Substitutions in a minibinder against a cupin from unclassified Acidimicrobiia

Target sequence: MSGAMSKNPEIAGEKKDVPFATQFTVDMPSGSVTKGILQPGWKWSTHIKPMIGGELCQAPHFGVVIEGSLTILQDGVETICNAGDVLHATPGHDAWVNGNQTVVMYEFAQTNLFAHKK

Starting binder sequence: HHHHYHYDDDDEEEEDGGNYTAEEKQTAYNAIKFRLWYIKMNAFSLSEEDLVRPYKNARRWARKYGLTYLLEYVEDTMDEVMDALQ

Structure prediction before any mutation:
């Protein structure tokens, strides 16, 4: 595919609505993008862990926080990600929304399963 | 001498959805879709154990909440993931 492309995840994306979180994922030629909206009180170990299991999140993350603030906890170290911050996380972490502000963030995956398939 | 008390038999007793409201079934549907998204997006980053666990949970929830029409999609998704990881 050639040329420019633009998609709004909330309009064109696949919605996933789970406790304290809503996600919208779009597939683009260059990769997949997920917009996440996390409510105050959201915590991975409370709201995501029951769905996928495991003690800690093993998914890597590459993204940007647009609104709000969240903490990533890994190896006893808390990293605070505020609006405007680019975030990076490796496997083995927990995370939660700070305070009473909704977090809006985008996560980027350079490729998804369908882009790798031959 | 391994105990499988709550693993296979209990989780598969409610294949037709039991006594769940439409809202509860929608919540379960959403959780199943989240699990499938999770394994697809992270297929190349997760260990086999970390892929298999949410897949098995997706199967179990599809049966428990009477969403068995999703079972083919659950199996197809996992087949695609495992095929890509050969």

All structures and binding effects described here are computed, and however reasonable they look, none has been measured.

1. The variant carrying R53K and E80Q is a poorer predicted binder than the starting design, which remains the template, the best design so far. In helix 3, the lysine lies against target G53 just as the arginine does. In helix 4, Q80 packs against target L113, which E80 only grazes. With no contact lost, the decline has no evident explanation and cannot be assigned to either substitution.

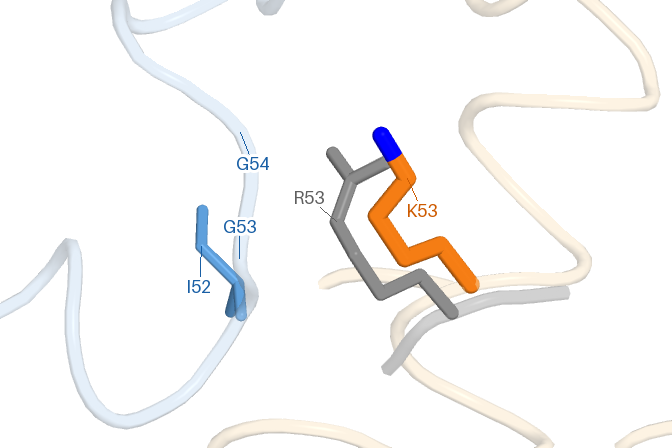
R53K near target I52, G53 and G54, with the old side chain in gray, the new one in orange and the target's residues in blue. Dashes in these pictures mark polar contacts in a single prediction; the text follows the consensus of the predictions, so the two can differ.

2. A31L, in helix 2, is predicted to impair binding severely. The alanine rests against target M51. The leucine keeps that contact and also reaches target V18, but binder V81, far along the chain, loses target L113. The space at position 31 is probably too tight for leucine, whose bulk may shift the binder despite the hydrophobic surroundings.

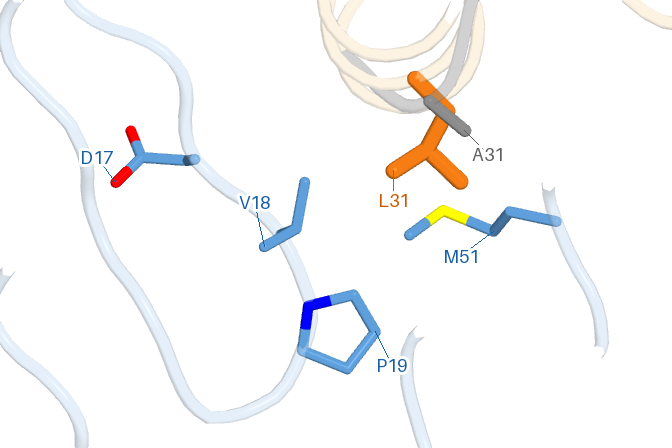
A31L beside target D17, V18, P19 and M51.

3. Together, W37Q, N57V and E80Y are predicted to be strongly deleterious, and the variant cannot be placed reliably on the target. In the template, W37 of helix 2 lies across target K16, Q23, T25 and T34 and hydrogen-bonds to T25. Binder N57 only brushes target M51 and I52, and binder E80 only brushes target L113. Losing the broad indole ring is the likeliest cause, though the substitutions are not separated.

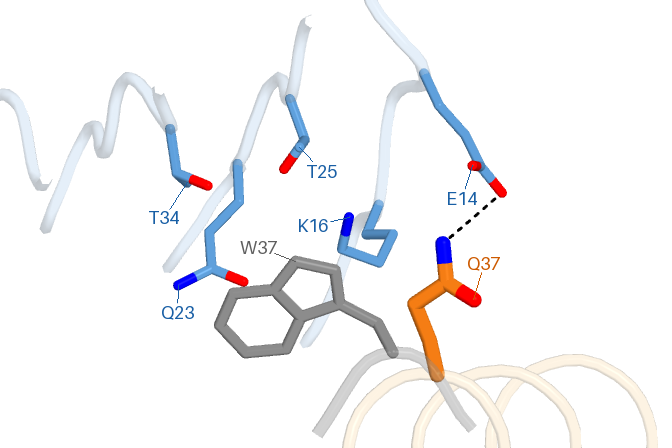
W37Q among target E14, K16, Q23, T25 and T34.

4. Combining F34I with S45W gives a much poorer predicted binder, with no dependable binding geometry. F34 of helix 2 sits in a hydrophobic patch formed by target V18, I48, M51 and I52, which a shorter, branched isoleucine may fill badly. S45, in the loop after that helix, touches target P60, where tryptophan may be too large. Either substitution could be responsible.

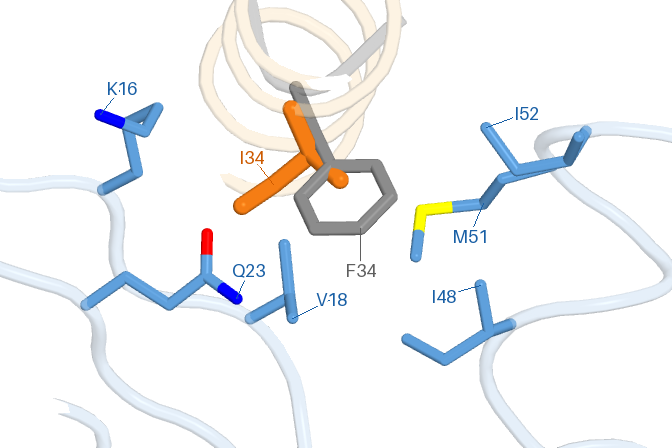
F34I with target K16, V18, Q23, I48, M51 and I52.

5. D50G is predicted to impair binding. The aspartate, in helix 3, packs against target Q58, whereas the glycine makes no lasting contact, and binder V81 also comes away from target L113. Removing the side chain plausibly costs both the packing and some helix stability, since glycine makes the backbone more flexible.

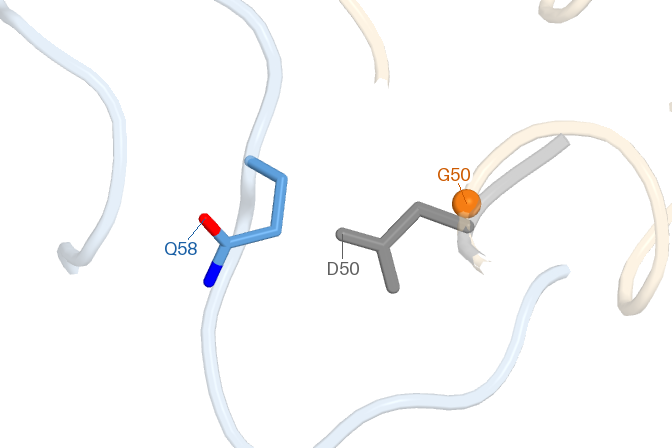
D50G next to target Q58.

6. W61Y is predicted to be neutral and is not adopted. Neither aromatic side chain holds a steady contact with the target from this position in helix 3. Elsewhere, binder M41 gains target T111 while binder V81 loses target L113, with no apparent net effect.

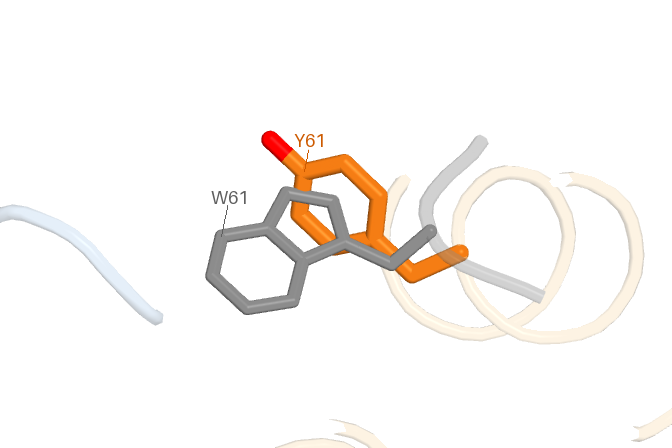
W61Y, with no target residue near enough to be drawn.

7. With L46W, the variant is a far poorer predicted binder, and its position on the target becomes uncertain. The leucine, in the loop between helices 2 and 3, packs against target Q58. As this is the only substitution, a reasonable inference is that the loop fits the target too closely here to accept an indole ring.

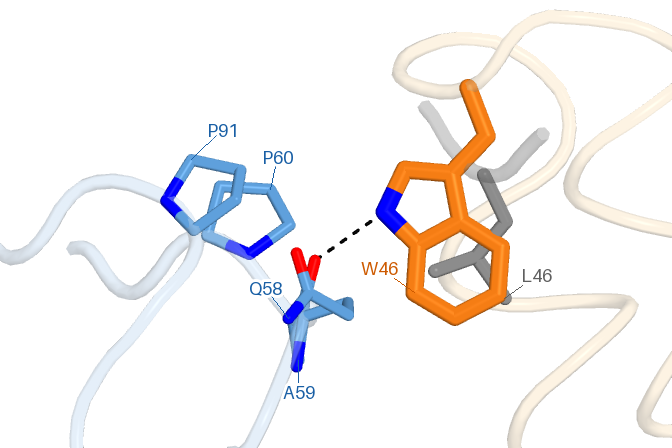
L46W near target Q58, A59, P60 and P91.

8. The set F34L, A43L and A84D is predicted to impair binding greatly, and no trustworthy complex emerges. It removes the binder's aromatic ring from the patch of target V18, I48, M51 and I52. It also enlarges loop residue A43, which rests on target L113, and puts a charge at A84 in helix 4, which skims the same leucine. Each could do harm. Both variants that replace F34 fare badly, but neither isolates it.

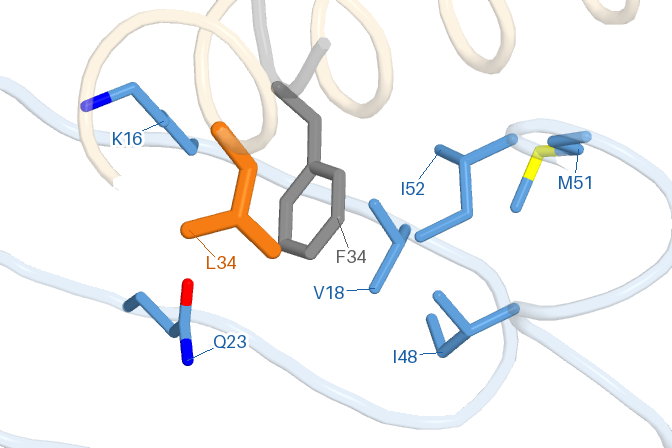
F34L with target K16, V18, Q23, I48, M51 and I52.

9. R35M, F44L and W61Y together are predicted to improve binding, and this variant becomes the template. In helix 2, M35 keeps the arginine's packing against target M51 but gives up its hydrogen bond to that residue's backbone, which now bonds to binder N57. In the loop, L44 retains target L113 and lets go of target H116, while Y61 lightly touches target P50 and M51. Binder M41 gains target T111, binder R53 gains target G54, and binder V81 loses target L113. Methionine may suit the nonpolar M51 side chain better than arginine does. W61Y alone is predicted to be neutral, which points toward the other substitutions or the combination.

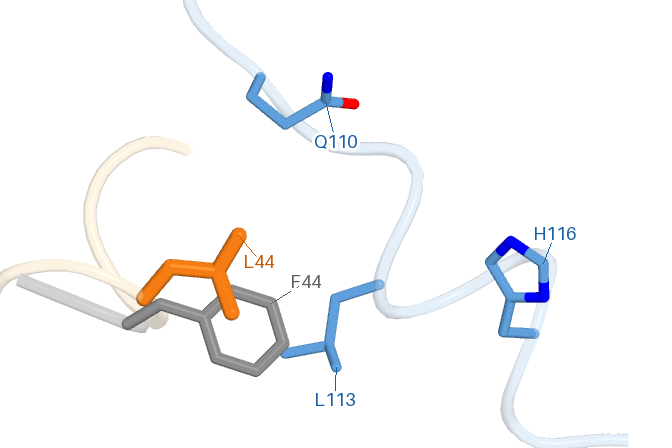
F44L beside target Q110, L113 and H116.

10. The variant with W37Q, R53L and Y61S is a much poorer predicted binder. Q37 only grazes target K16 and T25, in place of the tryptophan's extensive packing and hydrogen bond. L53 leaves target G53 and G54 and just reaches target Q58. S61 hydrogen-bonds to the backbone of target M51 and I52 and packs against I52, which suggests that the binder has shifted. These new bonds do not compensate, and W37Q is again a suspect, though again not tested alone.

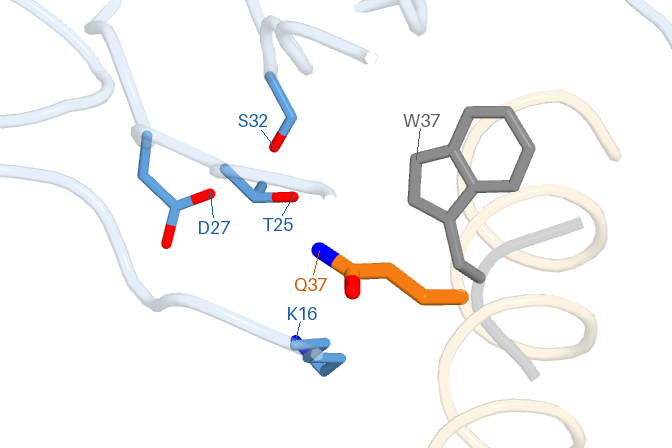
W37Q near target K16, T25, D27 and S32, with the old binder superimposed on the new pose.

11. S45V is predicted to be beneficial and joins the template. Both serine and valine touch target P60 from the binder's loop, but valine offers the proline ring a compact, nonpolar surface, which probably accounts for the gain. The improvement comes even though binder W37 stops packing against target T25 and binder M41 loses target T111.

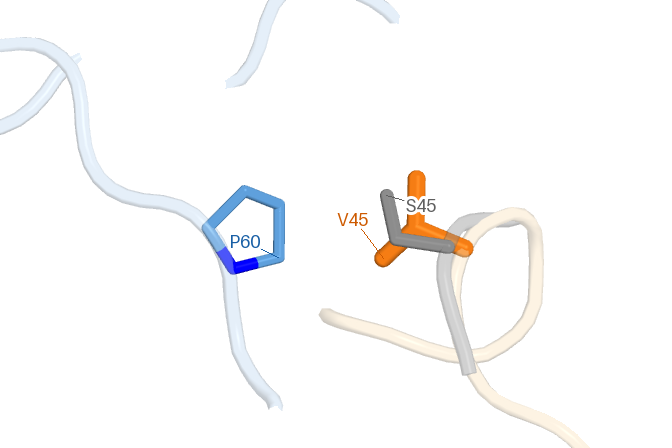
S45V against target P60.

12. A31G with K33E, both in helix 2, makes a better predicted binder, and both are carried forward. G31 only skims target V18 and M51, where the alanine packs against M51, yet binder N57 and Y61 now settle onto that methionine. K33, salt-bridged to target E14 in the starting design, has only glancing contact with target E14, K15 and K16 in the template, whereas E33 packs against K16. Glycine may allow a closer approach, consistent with the predicted penalty for leucine here, and glutamate may be more comfortable than lysine beside K16. Their contributions cannot be separated.

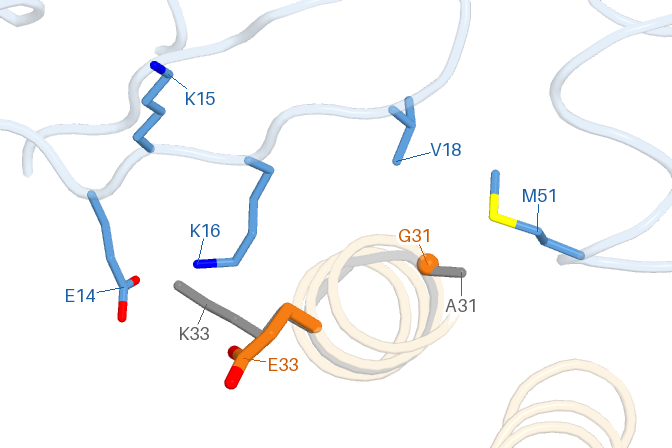
K33E and A31G near target E14, K15, K16, V18 and M51.

13. N57L, in helix 3, is predicted to be highly deleterious. The asparagine packs against target M51 and hydrogen-bonds to its backbone. Leucine touches target M51 and I52 but has no polar group to make that bond. Binder F34 also loses target I52, and binder Y61 loses target M51. The leucine probably leaves a backbone group without a partner while crowding its neighbours.

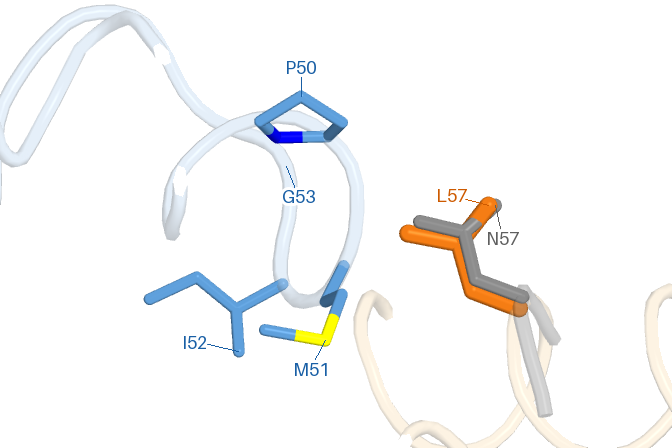
N57L beside target P50, M51, I52 and G53.

14. E33Q leaves predicted binding essentially unchanged, so the template keeps its glutamate. Glutamine has nearly the same shape and packs against target K16 in the same way. A negative charge therefore seems unnecessary at this position, and any contribution from K33E may come from packing or from removing the positive charge.

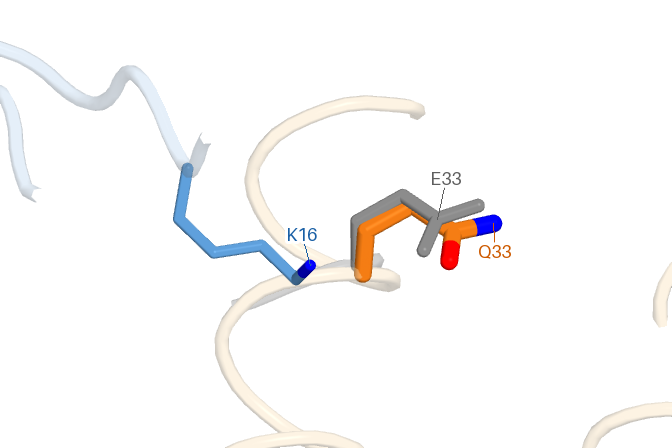
E33Q against target K16.

15. M41T, late in helix 2, is predicted to be neutral and is not retained. The methionine packs against target S32 and N112, while the shorter threonine makes only faint contact with target A109, Q110 and T111. Binder A43 loses target L113, and binder E80 loses target F114. These contacts apparently contribute little.

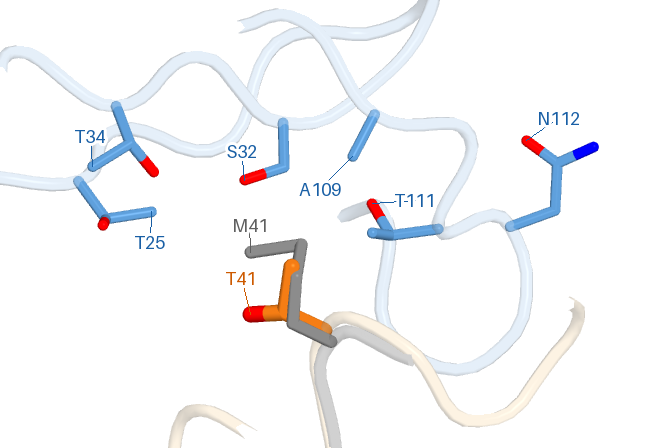
M41T among target T25, S32, T34, A109, T111 and N112.

16. Pairing L44M with P54F is predicted to impair binding sharply. In the loop, L44 packs against target T111 and L113, but methionine finds no stable contact. In helix 3, F54 touches target I52 as the proline does, with far more bulk. Losses spread across the interface, as binder F34, A43 and D50 part from target Q23, L113 and Q58, respectively. The large ring may push the binder away, or the loop may lose its support, and this variant cannot distinguish the two.

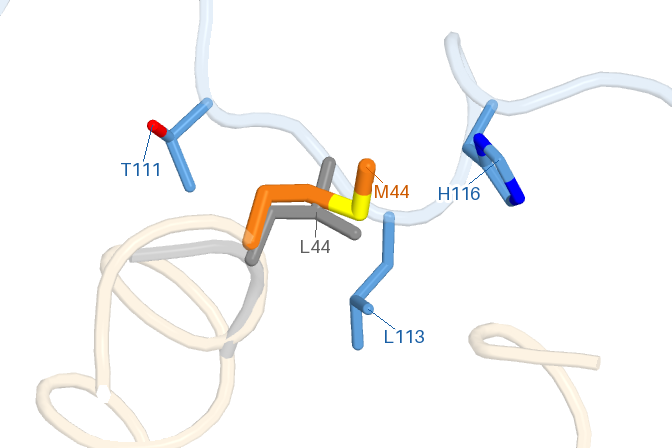
L44M near target T111, L113 and H116.

17. K40Q, in helix 2, has no appreciable predicted effect on binding, and the template stands. Glutamine packs against target F114 as lysine does, suggesting that the length of the side chain matters more than its charge. Binder E33, A43 and E80 lose target K16, L113 and F114, respectively, at no evident cost.

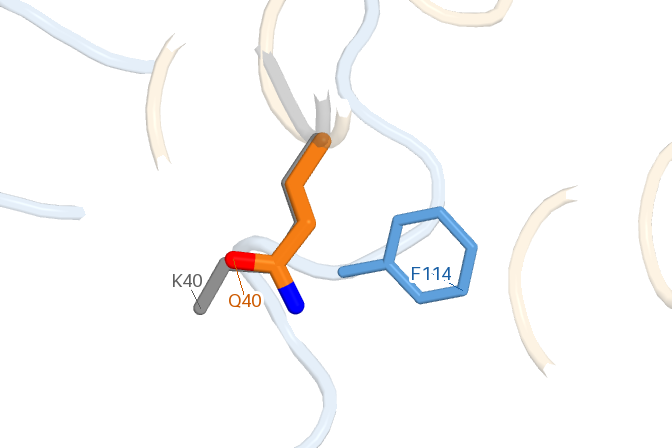
K40Q against target F114.

18. The A84M variant is neither a better nor a poorer predicted binder and is not taken forward. From helix 4, the alanine touches target L113. The methionine extends to target F114 and K117 as well, and binder E80 forms a salt bridge with K117. This stretch lies at the target's C-terminus and may be too mobile or exposed to reward the extra contacts.

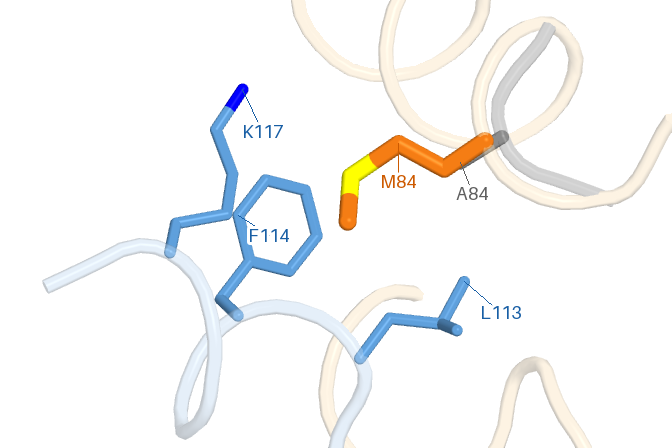
A84M with target L113, F114 and K117.

19. D50Q and R53E, both in helix 3, are together predicted to be neutral, leaving the template unchanged. Q50 preserves the aspartate's packing against target Q58. E53 keeps target G53 and exchanges target G54 for I52, while binder Y38 loses target A59. Neither original charge appears essential, although the two substitutions could offset each other. Set beside D50G, the result suggests that position 50 needs a side chain more than a charge.

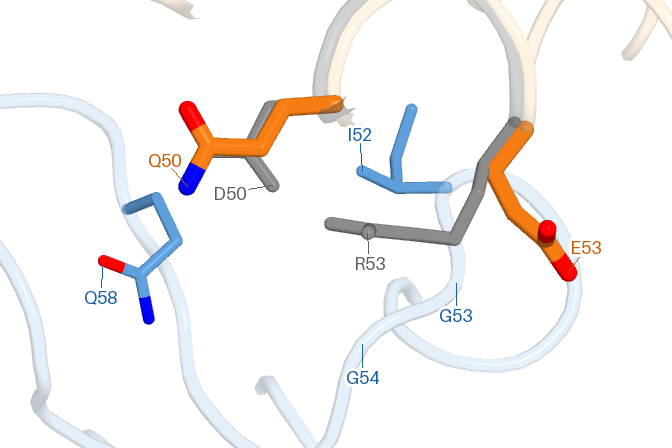
R53E and D50Q near target I52, G53, G54 and Q58.

The best design overall is variant 12, which carries A31G, K33E, R35M, F44L, S45V and W61Y. It is a far better predicted binder than the starting design, and its interface is modelled with confidence.

Final binder sequence: HHHHYHYDDDDEEEEDGGNYTAEEKQTAYNGIEFMLWYIKMNALVLSEEDLVRPYKNARRYARKYGLTYLLEYVEDTMDEVMDALQ

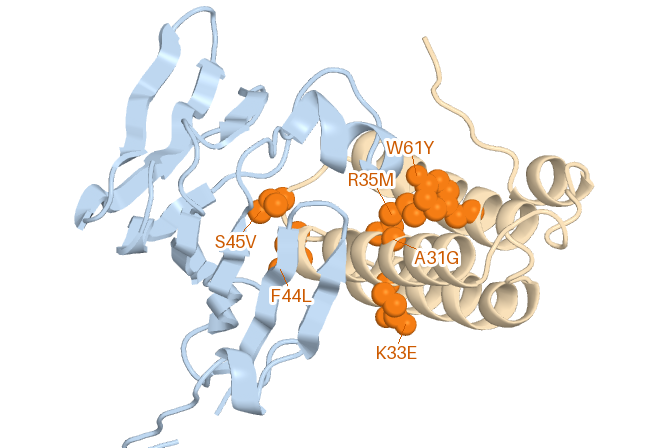
The whole final complex, with the target in pale blue, the binder in pale orange and the side chains that differ from the start as orange spheres.

The predictions favor a binder built around two aromatic residues in helix 2. F34 fills the patch of target V18, I48, M51 and I52, and W37 covers target K16, Q23 and T34 while hydrogen-bonding to T25. Every variant replacing either is a much poorer predicted binder, although always with other substitutions present. Around target M51, the favored arrangement combines packing from binder M35 and Y61 with a backbone hydrogen bond from binder N57 and a very small residue at position 31. Leucine at either 31 or 57 is predicted to be strongly deleterious on its own.

In the binder's loop, the predictions favor nonpolar side chains of modest size: L44 against target T111 and L113, V45 against target P60, and L46 against target Q58. Valine at 45 is the one gain traced to a single substitution. Tryptophan at 46 and glycine at 50 are best avoided, and large aromatics at 45 or 54 are suspect, though tested only in combination.

Binder positions 33, 40, 41 and 84 tolerate the alternatives tried in the final design, and neither the charges at 33 and 40 nor extra contacts with the target's C-terminus bring a predicted advantage. Overall, the predictions favor a close fit that preserves the aromatic anchors and the hydrogen bond to the M51 backbone, without added bulk in tight spaces.